# Tuning a nanobody against a bacterial uracil DNA glycosylase superfamily protein

Target sequence: MGNDKLFELYKANELAIHEVKAQCTAAMEGPFLIAPSDSYWSSVVKVAFVGQETHGWPSAEDIRDQMQEYADFNLGEEYYASPFWSVIRKLERSLTNSQFSSAWLNVNRFDQERGPPSNENKQTLSKLDFILFKELKIISPDVVIFFTGPSYDNRLFHPPPCITQAVDGFSERQLCRLNSNLLPAKSFRTYHPNYLRRSGIEKSVIEVISALAGNPPSKES

Starting nanobody: DVQLVESGGGLVHPGGSLRLSCAASGRTFSKYAMGWFRQAPGKDREFVAAITRSGGSTYYADSVQGRFTISRDNDKNSVYLQMNSLKPEDTAVYYCAAARFNMYLDDSGGYQYWGRGTQVTVSS

The site on this bacterial uracil DNA glycosylase superfamily protein included a loop from Thr54 to Glu61, the aromatics Phe73, Tyr79, Trp85 and Trp104, the acids Glu29, Glu69, Asp72 and Glu78, and Arg114. The nanobody engaged it through CDR2 and CDR3. Numbering runs sequentially along each chain, without an antibody scheme, and all mutations were in the nanobody. Nothing was measured in a lab: both the structures and the effects on binding came from a model.

## 1. Asn102, Met103 and Asp107

This mutant had arginine in place of Asn102, leucine in place of Met103 and asparagine in place of Asp107. On the target, the original asparagine touched Pro58 and Glu69, the methionine sat among Thr54, His55, Trp57, Phe73 and Trp104, and the aspartate hydrogen-bonded to Tyr79. Predicted binding was greatly reduced against the starting baseline. No reliable pose emerged, so the contacts offered no explanation.

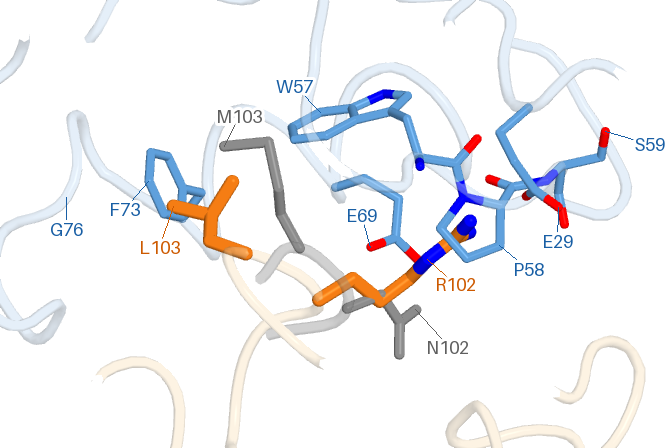
Arginine for Asn102 and leucine for Met103, overlaid on the baseline pose near target Trp57, Glu69 and Phe73, with old side chains gray, new ones orange and target residues blue. Dashes in these pictures mark polar contacts in a single prediction; the text goes by what most predictions agree on, which may be fewer bonds.

## 2. Tyr104 and Asp107

Phenylalanine went in place of Tyr104, which contacted target His55, Phe73 and Tyr79 and hydrogen-bonded to Trp85. Glutamate replaced Asp107, a partner of target Tyr79. The mutant was predicted to bind far worse and could not be placed with confidence. Losing the tyrosine hydroxyl or lengthening the acid could each have disrupted a hydrogen bond.

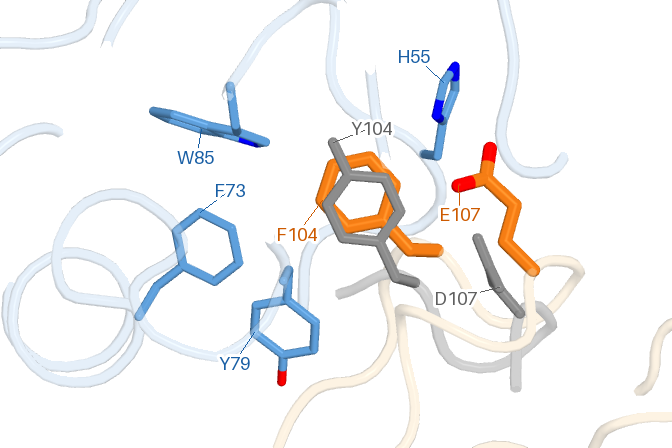
Phenylalanine for Tyr104 and glutamate for Asp107, with target His55, Phe73, Tyr79 and Trp85.

## 3. Arg53, Tyr59 and Phe101

Tyrosine took the place of Arg53, which formed salt bridges with target Glu69 and Asp72. Methionine replaced Tyr59, beside target Glu29 and Arg114, and tyrosine replaced Phe101, against target Phe73 and Glu78. Together they were predicted to destabilize the complex severely. The pose was uncertain, though removing a positive charge opposite two acids was a plausible cost.

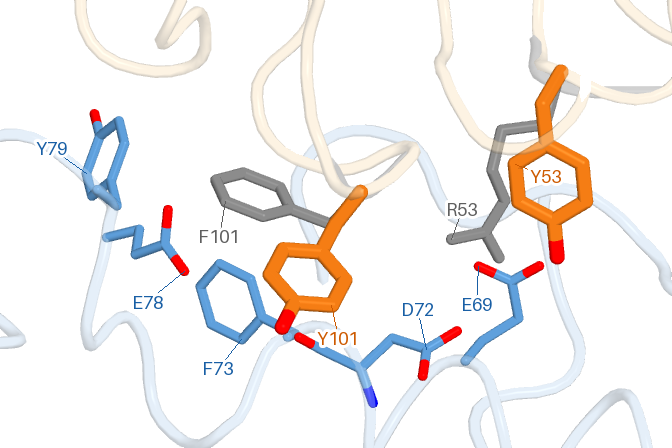
Tyrosines for Phe101 and Arg53, overlaid on the baseline pose near target Glu69, Asp72, Phe73 and Glu78.

## 4. Thr52 and Phe101

Isoleucine stood in place of Thr52, which rested on target Pro58, and aspartate in place of Phe101, which lay against target Phe73 and Glu78. This mutant was far inferior by the score, with no dependable pose. Trading a ring for a carboxylate near target Glu78 may have both removed packing and added repulsion.

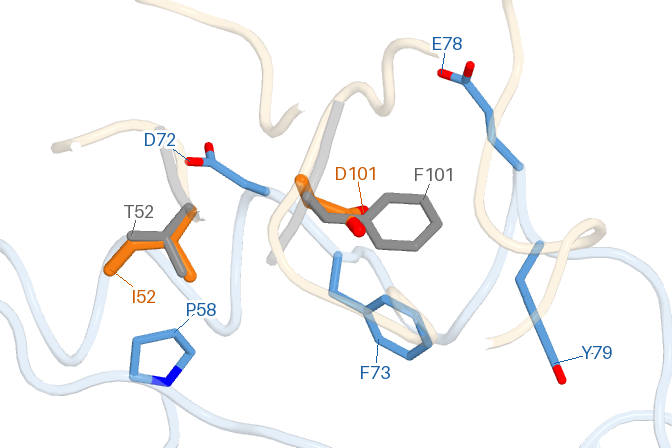
Aspartate for Phe101 and isoleucine for Thr52, overlaid on the baseline pose near target Pro58, Phe73 and Glu78.

## 5. Met103, Asp107 and Gly110

Tyrosine went in place of Met103, in the pocket lined by target Trp57, Phe73 and Trp104. Arginine replaced Asp107, which hydrogen-bonded to target Tyr79, and valine replaced Gly110, which only grazed that ring. Predicted binding was improved, and this became the baseline.

Tyr103 kept the pocket contacts, reached target Gly56 and hydrogen-bonded to the target's His55 backbone. Arg107 and Val110 both lay against target Tyr79. Elsewhere, nanobody Ser57 and Tyr59 gained hydrogen bonds to the target loop's backbone, while some contacts with target Glu29, Pro58 and Glu78 disappeared. A ring with a polar tip probably suited the aromatic pocket, and valine offered surface that glycine lacked, but no mutation was tested alone.

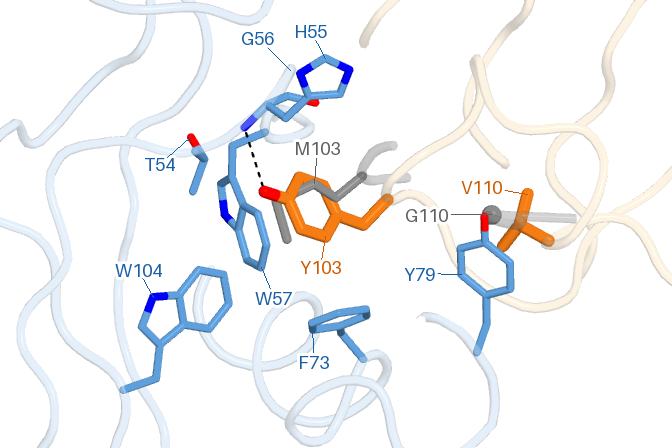
Tyrosine for Met103 and valine for Gly110, with target His55, Trp57, Phe73, Tyr79 and Trp104.

## 6. Gly56 and Gln112

Arginines were put in place of nanobody Gly56, which just brushed target Ser59, and Gln112, which had no persistent contact in this baseline. The pair was predicted to stabilize the complex and was carried forward into the new baseline.

Arg56 lay along target Ala60 and Glu61, hydrogen-bonding to the alanine's backbone, and Arg112 formed a salt bridge with target Glu78. Both placed positive charge beside target acids, which likely explained the gain.

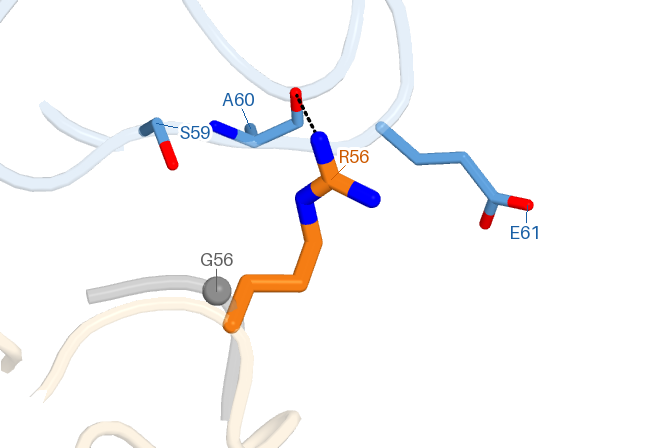
Arginine for nanobody Gly56, with target Ser59, Ala60 and Glu61.

## 7. Arg56, Tyr59 and Asp106

Glycine returned in place of Arg56, beside target Ala60 and Glu61. Phenylalanine replaced Tyr59, which hydrogen-bonded to the target's Gly56 backbone, and serine replaced Asp106, which hydrogen-bonded to target His55 and paired with Arg114. Predicted binding was sharply reduced. The glycine held no lasting contact and the other two only skimmed their partners, suggesting that the lost polar interactions mattered collectively.

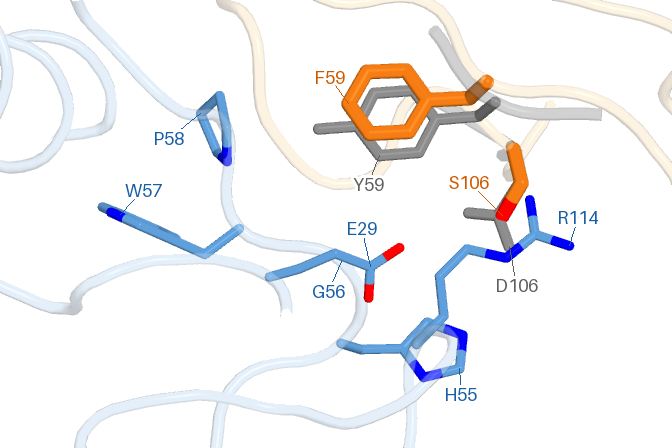
Phenylalanine for Tyr59 and serine for Asp106, with target His55, Gly56 and Arg114.

## 8. Phe101, Asp106 and Val110

This mutant carried glycine in place of Phe101, tyrosine in place of Asp106 and phenylalanine in place of Val110. Their target partners had been, respectively, Phe73, the His55 and Arg114 pair, and Tyr79. It was predicted to bind much worse, and its placement was unresolved. Lost packing, a missing salt bridge or crowding by the new rings could all have contributed.

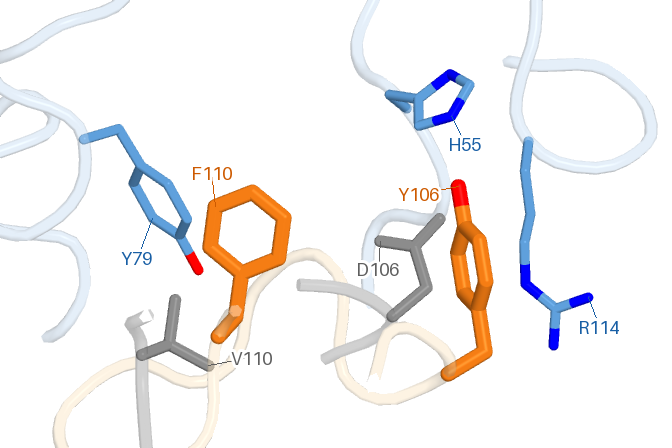
Tyrosine for Asp106 and phenylalanine for Val110, with target His55, Tyr79 and Arg114.

## 9. Arg56 and Tyr104

Phenylalanine went in place of Arg56, next to target Ala60 and Glu61, and glutamine in place of Tyr104, which contacted target His55, Phe73, Tyr79 and Trp85. By the score, the result was far inferior.

Phe56 rested on target Ser59, Ala60 and Glu61 without the hydrogen bond, and Gln104 made only a hydrogen bond to target Tyr79. Nanobody Ser57 and Tyr59 also lost their bonds to the target backbone. The ring at 104 may have helped seat the wider interface.

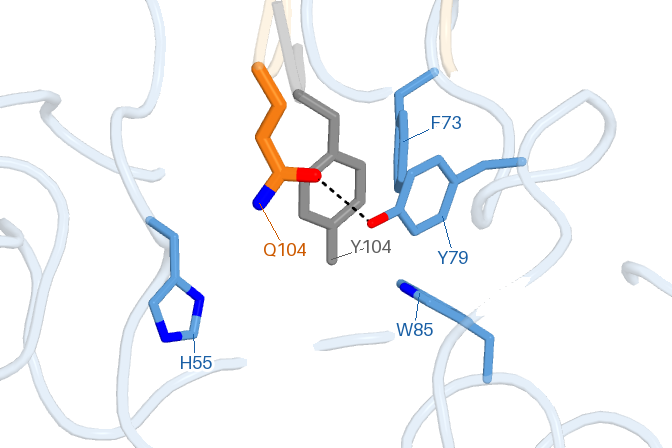
Glutamine for Tyr104, with target His55, Phe73, Tyr79 and Trp85.

## 10. Arg53 and Asp106

Isoleucine took the place of Arg53, the partner of target Glu69 and Asp72, and valine that of Asp106, the partner of target His55 and Arg114. The mutations were predicted to destabilize the complex greatly. There was no trustworthy pose, but neither hydrocarbon side chain could have preserved the salt bridges, a likely reason.

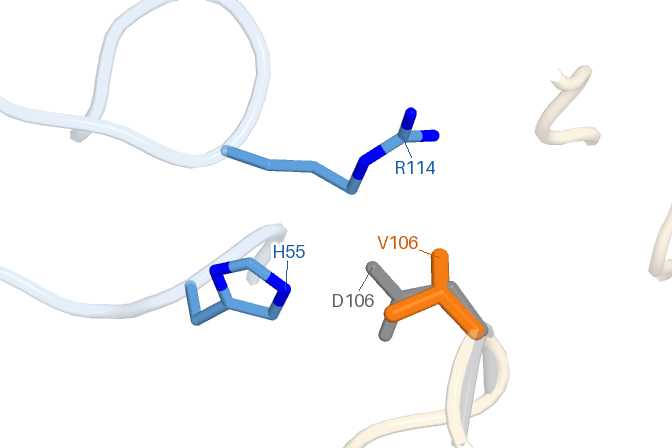
Valine for Asp106, overlaid on the baseline pose near target His55 and Arg114.

## 11. Tyr103 and Asp106

Methionine came back in place of Tyr103, which filled the aromatic pocket and bonded to the target's His55 backbone. Glutamate replaced Asp106, beside target His55 and Arg114. Predicted binding was heavily reduced.

Met103 stayed in the pocket but lacked the backbone bond and the contact with target Gly56. Glu106 kept the aspartate's interactions. Nanobody Ser57, Tyr59 and Tyr60 lost contacts, while Arg56 and Phe101 gained some. The missing tyrosine or the longer acid may have shifted the fit, though these modest changes hardly explained so large a drop.

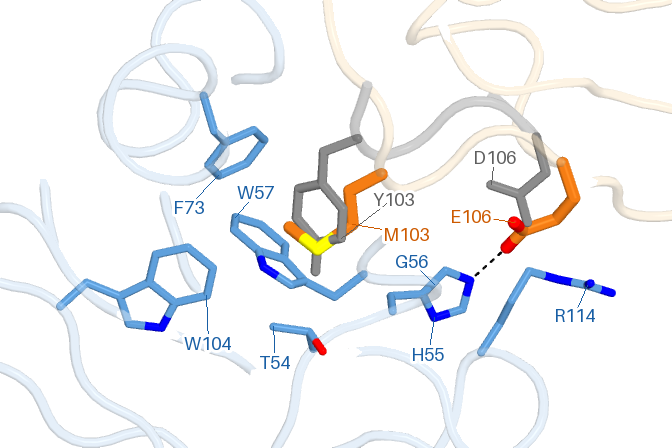
Methionine for Tyr103 and glutamate for Asp106, with target His55, Gly56, Trp57, Phe73 and Arg114.

## 12. Ser57, Arg100 and Asn102

Threonine stood in place of Ser57, which hydrogen-bonded to target Ser59. Lysine replaced Arg100, in marginal contact with target Glu78, and tyrosine replaced Asn102, which touched target Pro58 and hydrogen-bonded to Glu69. The model predicted far worse binding and settled on no clear pose. Like arginine in mutant 1, tyrosine may have been too large for position 102, although both came with other mutations.

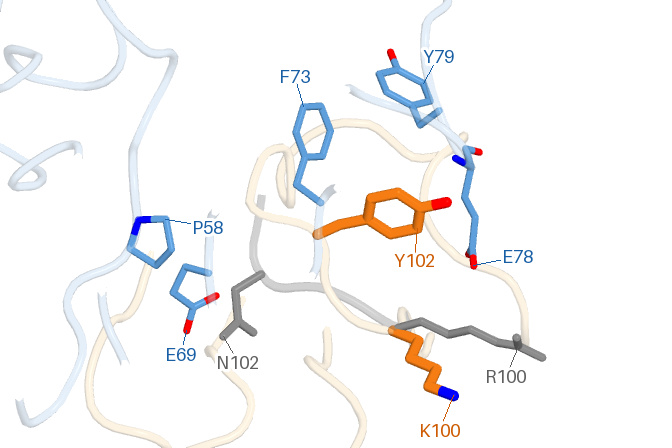
Tyrosine for Asn102 and lysine for Arg100, overlaid on the baseline pose near target Pro58, Glu69 and Glu78.

## 13. Thr52 and Asp106

Tryptophan went in place of Thr52, by then scarcely touching target Pro58, and tyrosine in place of Asp106, which bridged target His55 and Arg114. The mutant scored far below the baseline. Its pose was unreliable, leaving added bulk and the lost charge as possible causes.

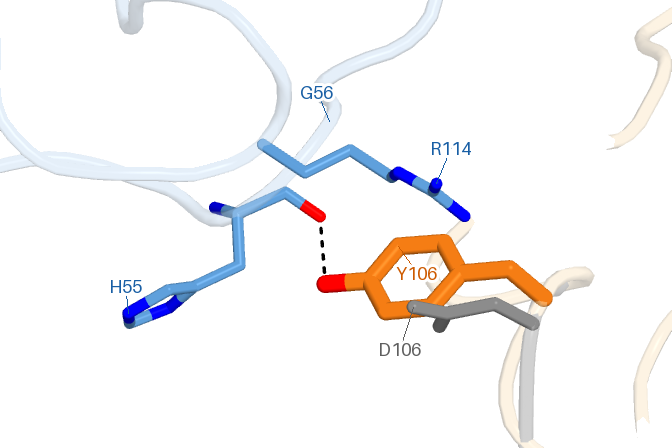
Tyrosine for Asp106, with target His55, Gly56 and Arg114.

## 14. Arg53, Arg56 and Tyr103

Serine was put in place of Arg53, opposite target Glu69 and Asp72, and aspartate in place of Arg56, beside target Glu61. Phenylalanine replaced Tyr103, which bonded to the target's His55 backbone. Strong destabilization of the complex was predicted, with no convincing pose. A more negative CDR2 probably suited this acidic surface poorly, and the effect of losing the hydroxyl could not be separated out.

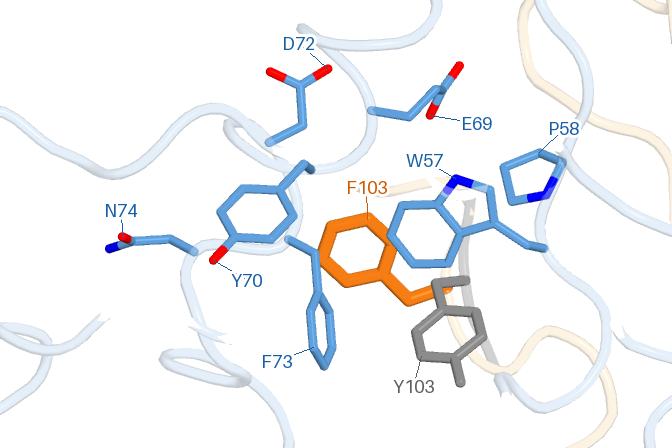
Phenylalanine for Tyr103, overlaid on the baseline pose near target Trp57, Glu69 and Phe73.

## 15. Arg100 and Asp106

Lysine took the place of Arg100, which lightly touched target Glu78, and glutamate that of Asp106, which engaged target His55 and Arg114. Although both charges were preserved, predicted binding was greatly reduced.

Lys100 found no stable partner and Glu106 barely reached either of the aspartate's, while Phe101 regained contact with target Glu78. Glutamate had kept those interactions in mutant 11, yet both mutants fared badly, hinting that side-chain length mattered at 106.

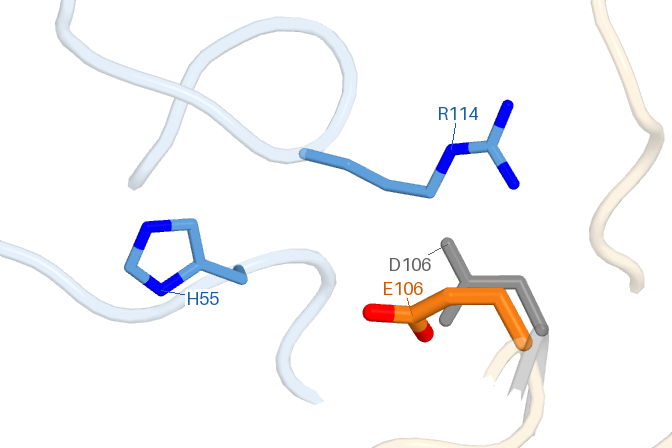
Glutamate for Asp106, with target His55 and Arg114.

## 16. Ser57 and Tyr104

This mutant had asparagine in place of Ser57, a hydrogen-bond partner of target Ser59, and leucine in place of Tyr104, which sat among target His55, Phe73 and Tyr79 and bonded to Trp85. It was predicted to bind worse, though not drastically.

Asn57 kept the serine's bonds and added contact with target Pro58, and Arg56 gained a bond to the target's Ser59 backbone. Leu104 retained the packing but not the bond to target Trp85. That loss plausibly explained the decline, with the preserved packing perhaps softening it.

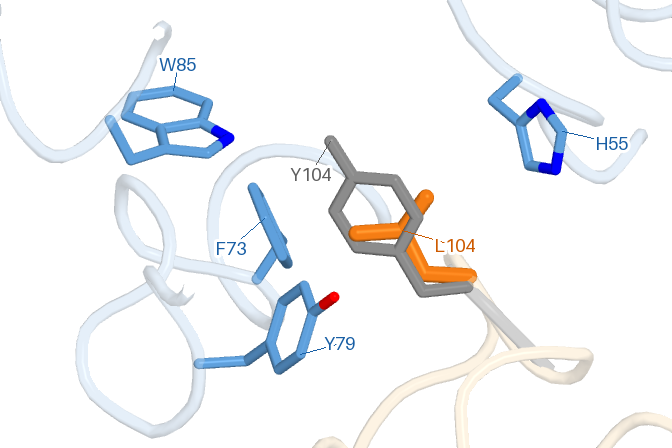
Leucine for Tyr104, with target His55, Phe73, Tyr79 and Trp85.

## 17. Arg56 and Tyr103

Glutamate went in place of Arg56, which lay along target Ala60 and Glu61, and glutamine in place of Tyr103, which nestled against target Trp57, Phe73 and Trp104. The mutant was far inferior by the score, and its position on the target remained undefined. Charge repulsion and lost aromatic packing were both reasonable suspects.

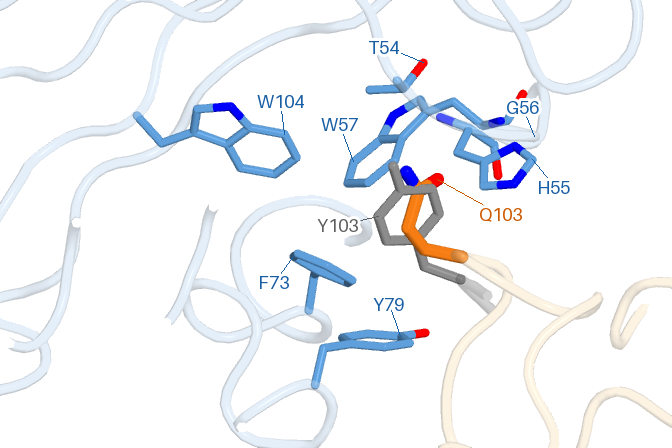
Glutamine for Tyr103, with target His55, Trp57, Phe73 and Trp104.

## The final design and what the target wants

The best design was mutant 6: DVQLVESGGGLVHPGGSLRLSCAASGRTFSKYAMGWFRQAPGKDREFVAAITRSGRSTYYADSVQGRFTISRDNDKNSVYLQMNSLKPEDTAVYYCAAARFNYYLDRSGVYRYWGRGTQVTVSS

It carried Arg56, Tyr103, Arg107, Val110 and Arg112, had a confidently modelled interface and was predicted to bind far better than the start.

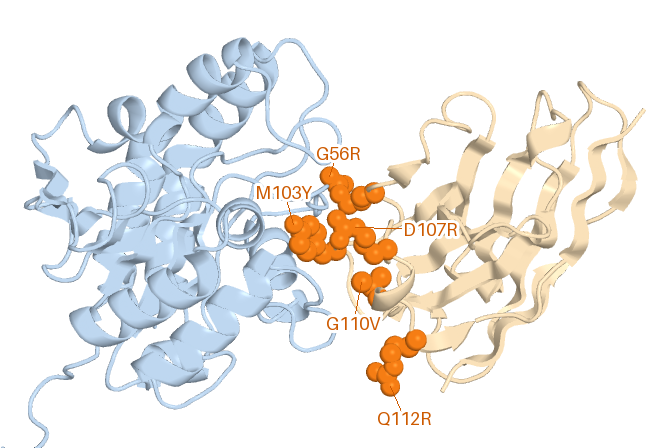
The whole final complex, with the target pale blue, the nanobody pale orange and side chains that differ from the start as orange spheres.

Because mutations always came in groups, preferences at single positions remained inferences. The predictions favored an aromatic CDR3 core: Phe101 against target Phe73, Tyr103 filling the pocket and bonding to the target's His55 backbone, and Tyr104 bonding to target Trp85. Nearby, they favored the short acid Asp106 at target His55 and Arg114, a compact polar Asn102 at target Glu69, and Arg107 and Val110 against target Tyr79.

Around that core, they favored arginines at nanobody positions 53, 56 and 112 facing the target's acids, with Ser57 and Tyr59 hydrogen-bonding to its loop. They disfavored combinations that removed salt bridges or tyrosine hydroxyls, put acids at 56 or 101, added bulk at 52 or 102, or replaced Asp106, even with glutamate.